A binder to this site on the ribosomal processing cysteine protease Prp from Anaerococcus faces a mixed surface of helix, strand and loop, where aromatic rings lie among acidic side chains. It has to cover the greasy parts without leaving polar groups stripped of water and unpartnered. All structures here, and the effects of all sequence changes, are computed rather than measured.

Target: MIDVTLLIKKEKRLGFAIKGHANFDQHGYDIVCAAVSILSYTAVNTLDYYEIDFDFFDDENEMKVSLKNSNEKSEIILNNFEIGIKTLLTNYNEYVNLNYREV

Starting nanobody: QVQLQESGGGLVQAGGSLRLSCAASGSTDSIFLMGWYRQAPGKEREQVAGIFRFGTTTYADSVKGRFTISRDNDTVYLQMNSLKPEDTAVYYCAAGVPSLDISPQSIAYWGQGTQVTVSS

Co-folded model of the target and the binder:
């Protein structure tokens, strides 16, 4: 199962974390991994493109993107990511969790 | 698909400087992140610095102000100043590319590692 966590402060989005190792499943799981990956890469690359300052952490267990401050552009980008994950949950809620953490 | 070649490691006195380089080759158009990780004996591998395609940089707190990452096309450099004995580690170049088949992780390629030793 893939755990997606949105980082929240005073109702503003300040990033996200993705945890989950491949549990071998020949059906459905690879599609979910691909969907989460493209959503997360797109979010990070768009933050980078608009020169939004963020910290990035990636190891074998977790990928994490965190902002010190939000602005109009970062809110749009992170809200788009959240909407993408929620769209995925409509059909794949057995493989993906969406959680929220106050930071 | 992507090969990473590190160089520039070695032995240096505390307070000294080293410059690491990492040349990427192969299918490099998909690399969105290049950076450096390090692993000291008996410790887990930790992120040191990274640079994204459009120039955003990130640093571990332990190296901020002392290390500077930079990029020239497919070659990434780590300038390490004011080195301390605790910076002693094997330093690995790393590249993040989209991996859609196996796992939602960003780091897909690793170099062989280069030893940095900082003596007192």
């Amino acid at each position: 199962m893939i755990d997606v966590t949105l980082l929240i402060k005073k109702e503003k989005r300040l990033g996200f974390a993705i945890k989950g190792h491949a549990n071998f499943d020949q059906h459905g799981y690879d599609i979910v991994c691909a969907a989460v990956s493209i959503l997360s890469y797109t979010a990070v690359n768009t933050l980078d493109y608009y020169e939004i300052d963020f910290d990035f952490f990636d190891d074998e267990n977790e990928m994490k993107v965190s902002l010190k401050n939000s602005n109009e552009k970062s809110e749009i980008i992170l809200n788009n990511f959240e909407i993408g994950i929620k769209t995925l949950l409509t059909n794949y809620n057995e493989y993906v969790n969406l959680n929220y953490r106050e930071v | 698909q992507v090969q990473l070649q590190e160089s520039g490691g070695g032995l240096v006195q505390a307070g000294g400087s080293l410059r690491l380089s990492c040349a990427a080759s192969g299918s490099t158009d998909s690399i969105f992140l290049m950076g450096w990780y390090r692993q000291a004996p008996g410790k887990e591998r930790e992120q040191v610095a990274g640079i994204f395609r459009f120039g955003t940089t990130t640093y571990a707190d332990s190296v901020k102000g002392r290390f500077t990452i930079s990029r020239d096309n497919d070659t990434v450099y780590l300038q390490m100043n004011s080195l301390k004995p605790e910076d002693t580690a094997v330093y690995y170049c790393a590249a993040g590319v989209p991996s859609l088949d196996i796992s939602p992780q960003s780091i897909a390629y690793w170099g062989q590692g280069t030893q940095v030793t900082v003596s007192s």

Numbering is sequential along each chain rather than by an antibody scheme. Each variant carries one or more replacements in the binder and is compared with the incumbent, the best design so far, beginning with the starting nanobody.

## Variant 1

Problem: Binder Phe54, in CDR2, lies against target Asp48 and Tyr49, and its backbone hydrogen-bonds to Asp48. What does p.Phe54Met do?

Solution: The prediction is about level, so the incumbent stays. The pose shifts, and methionine keeps the backbone bond while trading target Tyr49 for Glu51. A ring seems dispensable here.

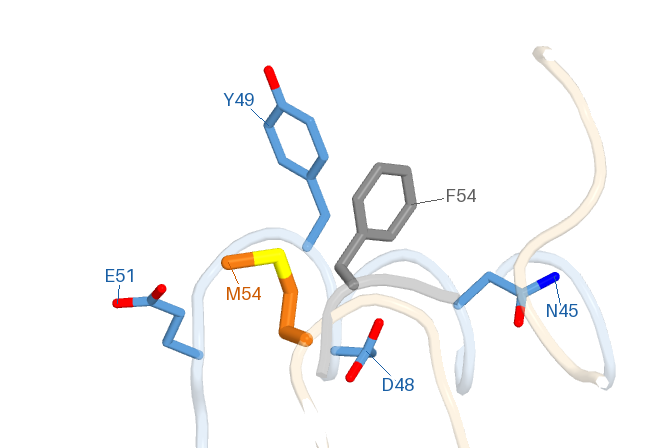
The replacement p.Phe54Met near target Asp48, Tyr49 and Glu51, with the old side chain gray, the new one orange and target residues blue. Here and below, any dashes link polar atoms that lie close in one sampled model; a bond that most other predictions lack is treated as absent in the text.

## Variant 2

Problem: In CDR3, binder Ile102 only grazes target Ala22 and Cys33. How does p.Ile102Gln fare?

Solution: The calculation has no real preference, and the incumbent stands. Glutamine brushes the same residues, probably too lightly for its polarity to matter.

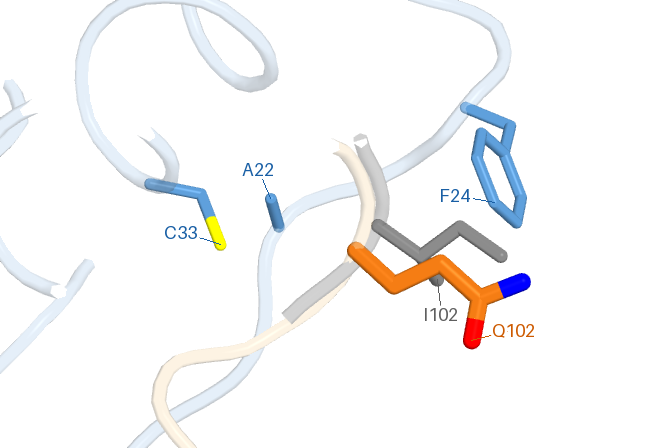
The replacement p.Ile102Gln beside target Ala22, Phe24 and Cys33.

## Variant 3

Problem: Binder Thr56, in CDR2, hydrogen-bonds to target Asp48 through both backbone and side chain, and rests on Asp48 and Phe54. The backbone of binder Val97, in CDR3, bonds to target Tyr41. What follows from p.Thr56Tyr with p.Val97Phe?

Solution: The variant comes out far behind in the prediction and is dropped. No reliable pose emerges. Either new ring might crowd the interface, but their effects cannot be separated.

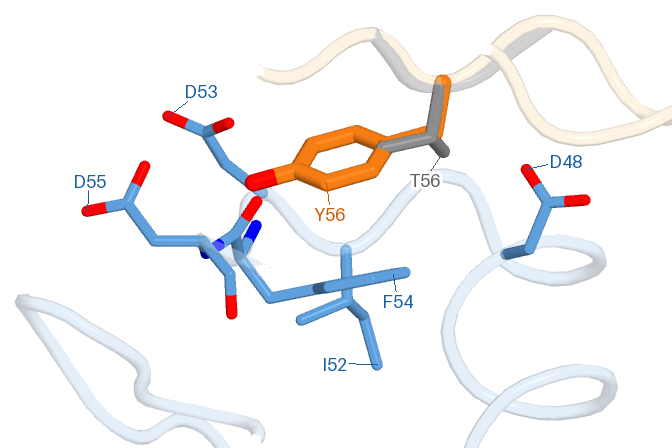
The replacement p.Thr56Tyr, overlaid on the incumbent's pose, near target Asp48, Ile52 and Phe54.

## Variant 4

Problem: With binder Thr56 still bonded to target Asp48 and touching Phe54, what does p.Thr56Leu do alone?

Solution: It is predicted to impair binding severely and is discarded. The model cannot place the binder with confidence. Leucine lacks the hydroxyl, but the trouble may lie more in fitting its wide, forked end against the target.

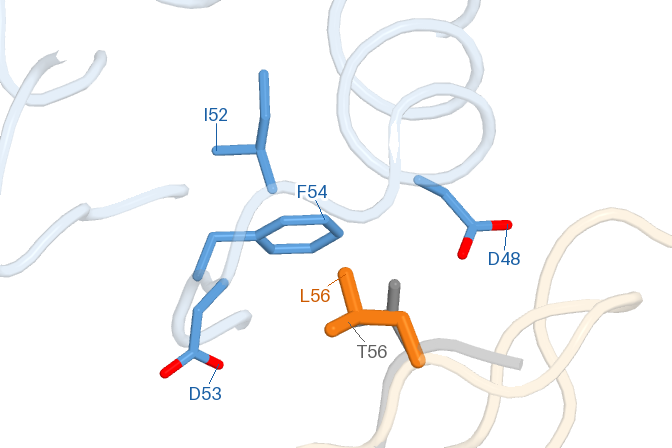
The replacement p.Thr56Leu, overlaid on the incumbent's pose, near target Asp48, Ile52 and Phe54.

## Variant 5

Problem: Binder Gln105, in CDR3, leans on target Glu60. What is the effect of p.Gln105Phe?

Solution: Predicted binding hardly changes, and the incumbent remains. The ring reaches target Tyr41, Val44, Phe56 and Met63, while binder Ser106 loses its packing on Tyr41. The new contact may largely substitute for the old.

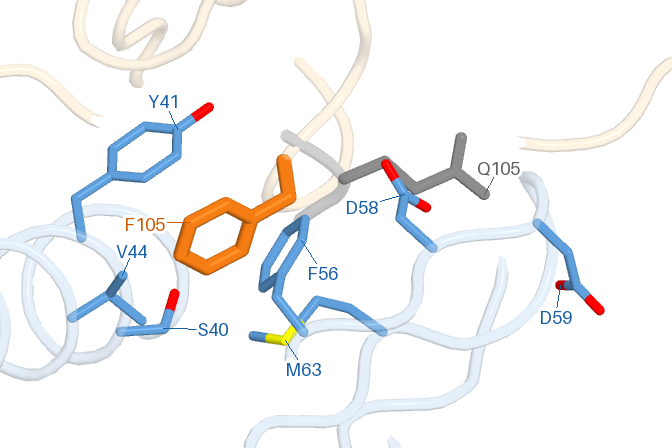
The replacement p.Gln105Phe among target Tyr41, Val44, Phe56 and Met63.

## Variant 6

Problem: Binder Phe54 covers target Asp48 and Tyr49, and binder Leu100, in CDR3, touches target Ala34. How do p.Phe54Leu and p.Leu100Asn fare together?

Solution: The pair is disfavored by the calculation and set aside. Its pose is uncertain. Reduced nonpolar contact at either position could be responsible.

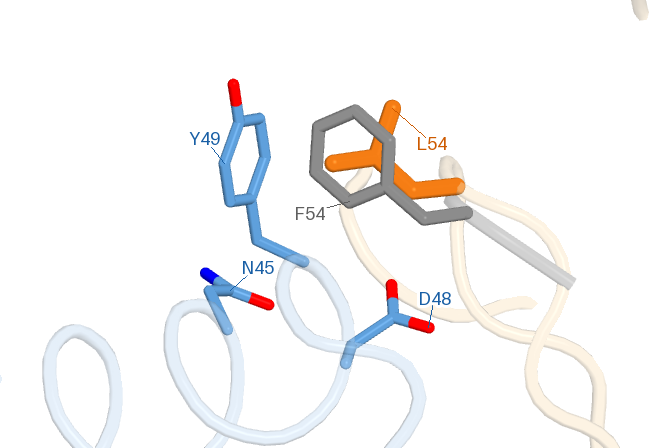
The replacement p.Phe54Leu near target Asn45, Asp48 and Tyr49.

## Variant 7

Problem: Binder Phe52, in CDR2, nestles against target Val44, Asp48, Phe54 and Phe56. What happens with p.Phe52Asn?

Solution: This variant is expected to be a much weaker binder and is rejected. No dependable pose is found. A small polar amide is probably poor cover for this largely hydrophobic patch.

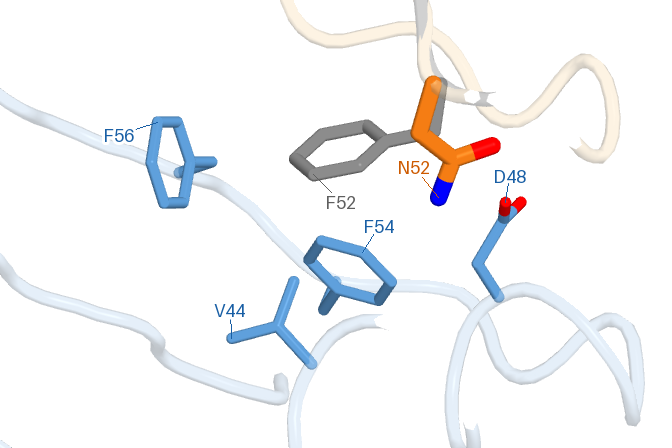
The replacement p.Phe52Asn, overlaid on the incumbent's pose, with target Val44, Asp48, Phe54 and Phe56.

## Variant 8

Problem: Binder Phe52 covers that same patch. Binder Thr58, also in CDR2, touches target Phe56 and bonds to its backbone, while the backbone of binder Ser99, in CDR3, bonds to target Tyr41. What comes of p.Phe52Ser, p.Thr58Lys and p.Ser99Asn?

Solution: The calculation strongly disfavors the combination, leaving the incumbent in place. The binder has no settled pose. A small polar residue at 52 is again suspect, though the other replacements may contribute.

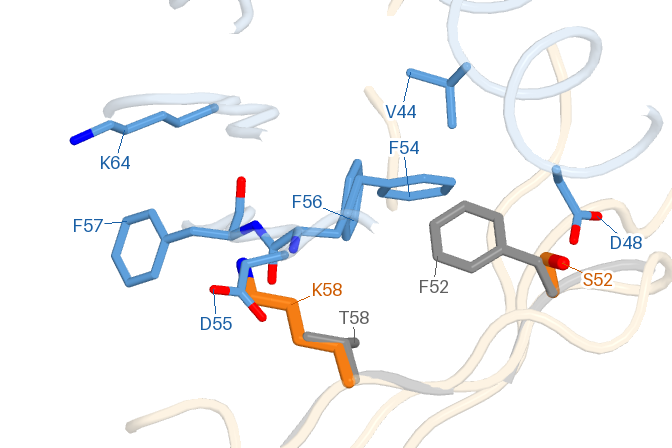
The replacements p.Phe52Ser and p.Thr58Lys, overlaid on the incumbent's pose, near target Val44, Phe54, Phe56 and Phe57.

## Variant 9

Problem: The backbone of binder Ile107, in CDR3, hydrogen-bonds to target Asp58. What does p.Ile107Asp do?

Solution: The two designs roughly tie in the prediction, so the incumbent stays. The aspartate finds no lasting partner. Binder Val97 and Pro98 release target Tyr41, while the backbone of binder Asp101 bonds to target Ser37 and Tyr41, which may compensate.

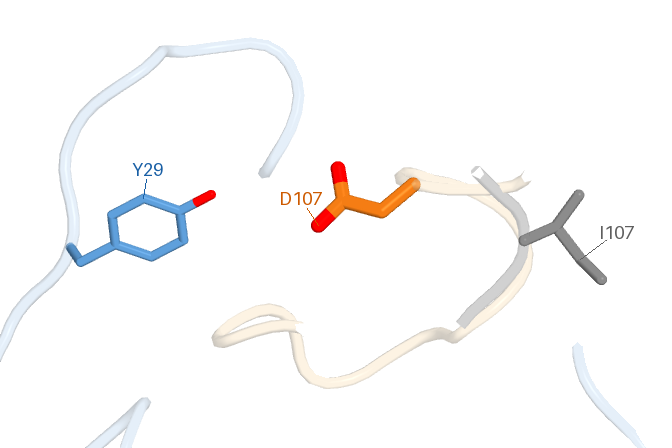
The replacement p.Ile107Asp with target Tyr29, the incumbent overlaid on the variant's pose.

## Variant 10

Problem: Binder Phe54 lies on target Asp48 and Tyr49, and binder Pro104, in CDR3, on target Ile18. What results from p.Phe54Tyr with p.Pro104Asn?

Solution: The variant comes out ahead in the prediction and becomes the incumbent. Binder Tyr54 keeps the old contacts, and Asn104 just brushes target Asp58. Binder Leu100 gains a backbone-to-backbone bond with target Ala34, binder Ile102 takes over target Ile18, and some hydrogen bonds elsewhere disappear. Removing proline may let CDR3 settle differently, but neither replacement is tested alone.

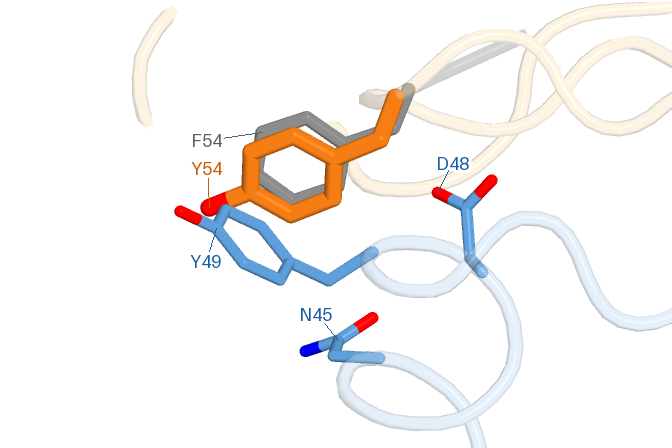
The replacement p.Phe54Tyr beside target Asn45, Asp48 and Tyr49.

## Variant 11

Problem: In the new incumbent, binder Thr56 still bonds to target Asp48 by backbone and side chain, and touches target Phe54. How does p.Thr56Met fare?

Solution: Expected binding is about the same, and methionine is not adopted. It keeps the backbone bond and lies against target Asp48 and Phe54. The hydroxyl therefore appears replaceable, and a flexible, unbranched chain may fit where leucine does not.

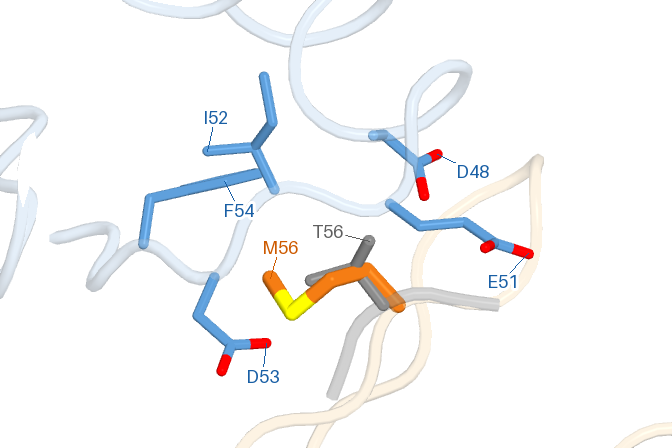
The replacement p.Thr56Met near target Asp48, Ile52 and Phe54.

## Variant 12

Problem: Binder Phe52 contacts target Val44, Asp48, Phe54 and Phe56, and binder Gln105 now touches target Asp59. What do p.Phe52Tyr and p.Gln105Asp do?

Solution: Together they are predicted to impair binding, and neither is kept. Binder Tyr52 misses target Val44 and Phe56, and binder Asp105 sits near the like-charged target Asp58. Poorer hydrophobic packing and repulsion are both plausible causes.

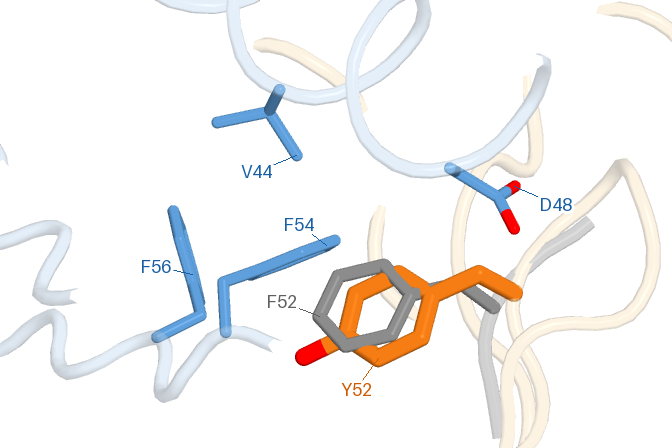
The replacement p.Phe52Tyr with target Val44, Asp48, Phe54 and Phe56.

## Variant 13

Problem: Binder Phe52 occupies the hydrophobic patch, binder Tyr54 lies on target Asp48 and Tyr49, and binder Asp101, in CDR3, skims target Cys33 and Ser37. What follows from p.Phe52Pro, p.Tyr54Trp and p.Asp101Glu?

Solution: A far weaker binder is expected, so the incumbent holds. The model reaches no trustworthy pose. Proline could uncover the patch and distort CDR2, although no single replacement can be blamed.

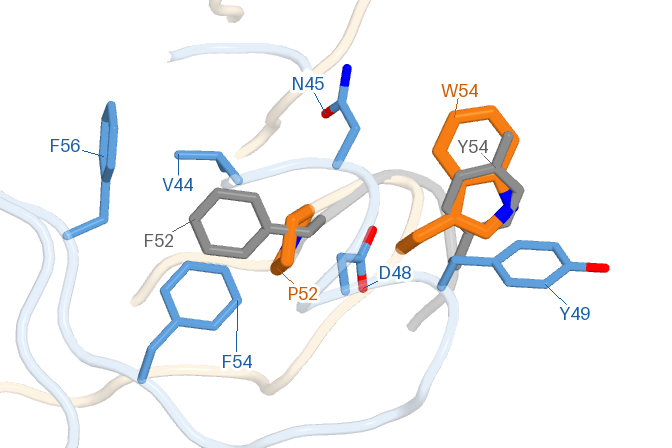
The replacements p.Phe52Pro and p.Tyr54Trp, overlaid on the incumbent's pose, near target Val44, Asp48, Tyr49 and Phe56.

## Variant 14

Problem: Binder Phe32, in CDR1, rests on target Tyr41 and Phe56. In CDR3, binder Leu100 touches target Ile38 and makes backbone bonds to Ala34 and Ser37, while binder Ser103 touches target His21. How do p.Phe32Thr, p.Leu100Trp and p.Ser103Thr fare?

Solution: They come out behind in the prediction and are dropped. In a shifted pose, binder Thr32 meets target Asn45, Trp100 rests on target Ala34 without the backbone bonds, and Thr103 touches target Ala22. Losing either the aromatic packing or those bonds could account for the result.

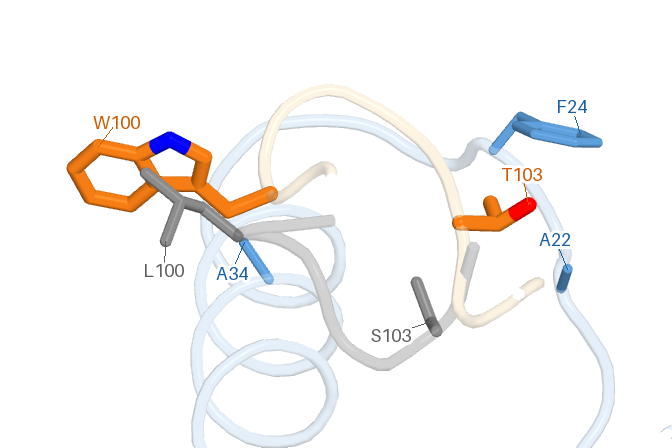
The replacements p.Leu100Trp and p.Ser103Thr near target Ala22, Phe24 and Ala34, the incumbent overlaid on the variant's pose.

## Variant 15

Problem: Binder Phe52 sits against target Val44, Asp48, Phe54 and Phe56. What is the effect of p.Phe52Leu?

Solution: The calculation favors leucine, which is carried forward. It keeps these contacts except Val44, while binder Thr58 gains packing on target Asp55 and Phe57 and regains its bond to the Phe56 backbone. A smaller but still hydrophobic side chain may let CDR2 sit closer to the target strand.

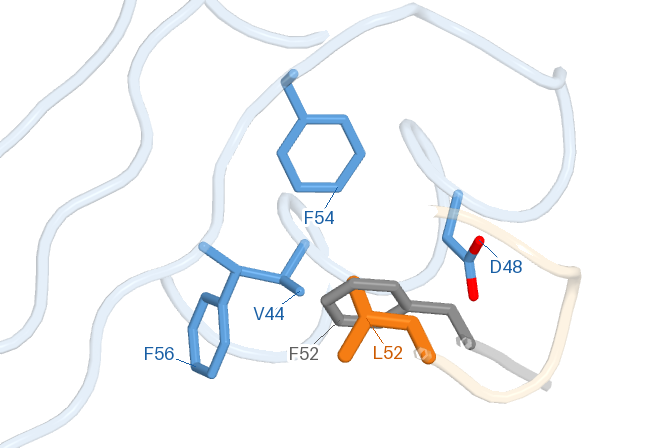
The replacement p.Phe52Leu with target Val44, Asp48, Phe54 and Phe56.

## Variant 16

Problem: The backbone of binder Ser99 now hydrogen-bonds to target Ser37. What does p.Ser99Met do?

Solution: It is predicted to improve binding and joins the incumbent. Methionine keeps that bond and adds no direct contact, so its own interactions do not explain the gain. The effect may be indirect: CDR3 contacts rearrange, and binder framework Arg45 forms a salt bridge with target Glu60.

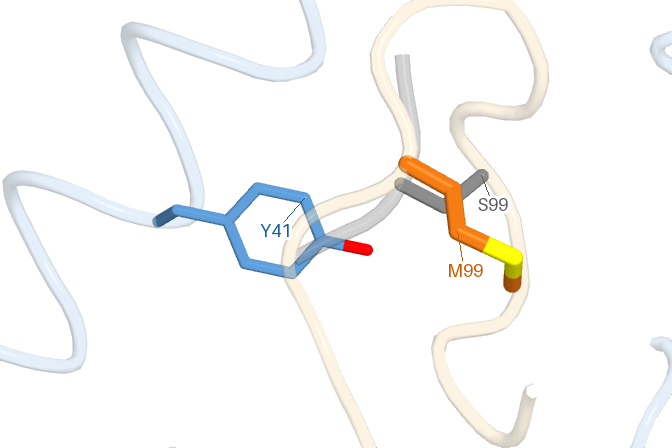
The replacement p.Ser99Met beside target Tyr41.

## Variant 17

Problem: Binder Tyr54 lies on target Asp48 and Tyr49. Binder Gln105 now touches target Glu60 and makes a backbone bond to Tyr41. What comes of p.Tyr54Met with p.Gln105Lys?

Solution: The variant falls far behind in the prediction and is discarded. It has no reliable pose, even though lysine might seem suited to acidic neighbors. The earlier tolerance of methionine at 54 casts suspicion on the lysine, but that was in a different background, so the cause stays open.

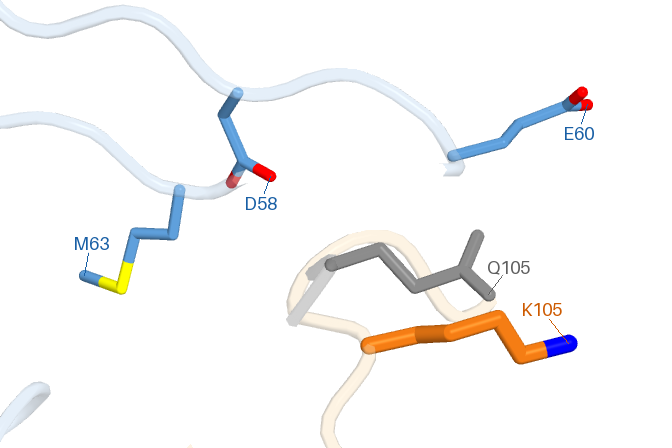
The replacement p.Gln105Lys near target Asp58, Glu60 and Met63.

## Variant 18

Problem: Binder Leu52 contacts target Asp48, Phe54 and Phe56. How does p.Leu52Ser fare?

Solution: Much weaker binding is expected, and leucine stays. The binder cannot be confidently placed. As with asparagine, the likely reason is too little hydrophobic surface to cover the target's rings.

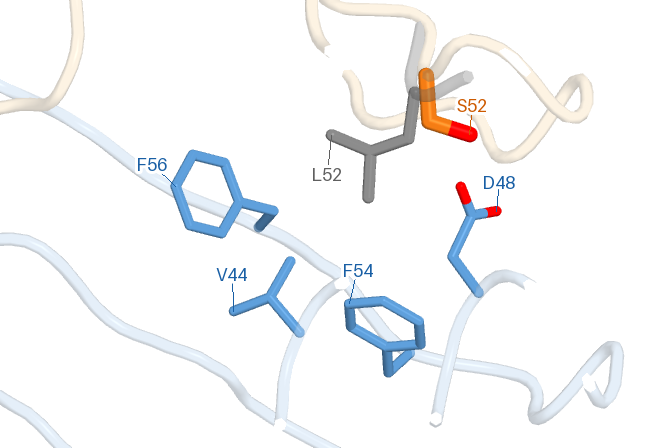
The replacement p.Leu52Ser, overlaid on the incumbent's pose, with target Val44, Asp48, Phe54 and Phe56.

## Variant 19

Problem: Binder Leu33, in CDR1, touches target Phe56. Binder Asn104 now rests on target Lys19 and Asn61, bonds to the backbones of Gly20 and Asn61, and pairs its own backbone with Glu62 and Met63. Binder Gln105 contacts target Tyr41 and Glu60. What results from p.Leu33Phe, p.Asn104Ser and p.Gln105Ser?

Solution: The combination is favored by the calculation and becomes the incumbent. Binder Phe33 stays on target Phe56, and Ser104 retains target Lys19 and the backbone pairing. Ser105 keeps target Glu60 and trades the Tyr41 bond for one to Asp58. Binder Gln47 also gains contact with target Phe56 and Phe57. Ring-on-ring packing and a neutral donor for the carboxylate may both help, but the credit cannot be divided.

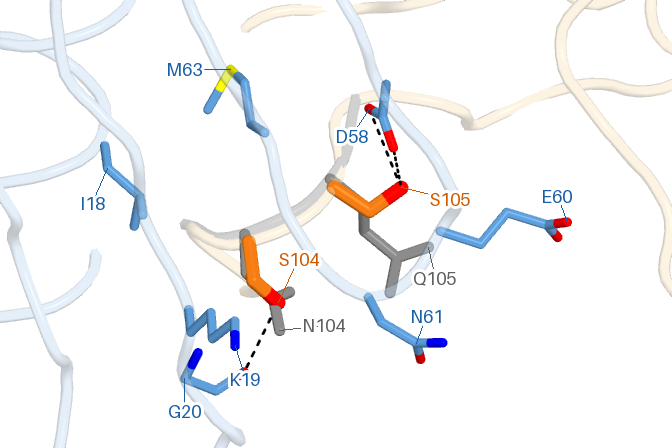
The replacements p.Asn104Ser and p.Gln105Ser near target Lys19, Asp58, Glu60 and Met63.

## The best design

Variant 19 is the best overall, with a confidently modelled interface, and comes out far ahead of the starting nanobody in the prediction. It carries p.Leu33Phe, p.Phe52Leu, p.Phe54Tyr, p.Ser99Met, p.Pro104Ser and p.Gln105Ser.

Final sequence: QVQLQESGGGLVQAGGSLRLSCAASGSTDSIFFMGWYRQAPGKEREQVAGILRYGTTTYADSVKGRFTISRDNDTVYLQMNSLKPEDTAVYYCAAGVPMLDISSSSIAYWGQGTQVTVSS

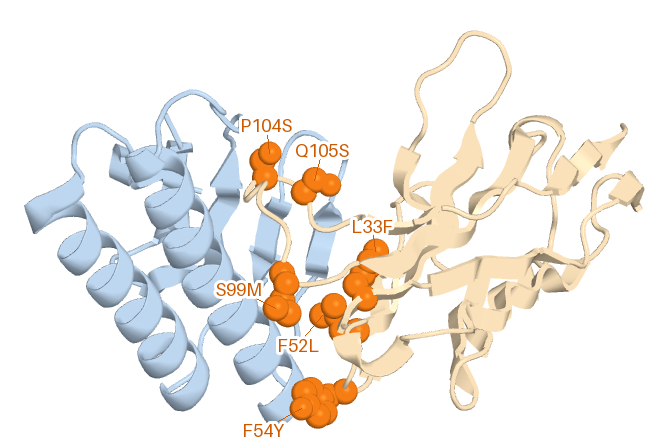
The whole final complex, with the target pale blue, the binder pale orange and side chains that differ from the start as orange spheres.

## What the target wants

The predictions favor hydrophobic cover for target Tyr41, Val44, Phe54 and Phe56. Binder position 52 gives the clearest lesson, with leucine preferred to phenylalanine and small polar residues strongly disfavored. Phenylalanines at binder 32 and 33 complete the cover, though neither is tested alone.

Beside this patch, target Asp48 takes hydrogen bonds from the backbone of binder residues 53 to 56. Tyrosine suits binder 54, and threonine or flexible methionine suits 56. Binder Tyr37, Gln47 and Thr58 bond to the backbone of the target strand from Phe56 to Asp58.

In CDR3, the favored design has small, neutral serines at binder 104 to 106, which pair with the backbone of target Glu62 and Met63 and bond to Asp58. Binder Arg45 supplies a countercharge for target Glu60, and methionine is favored at binder 99 for unclear reasons.

The predictions argue against asparagine or serine at binder 52 and leucine at 56. Less certainly, because they appear only in combinations, they also discourage tyrosine or proline at 52, a ring at 56 and a charge of either sign at 105.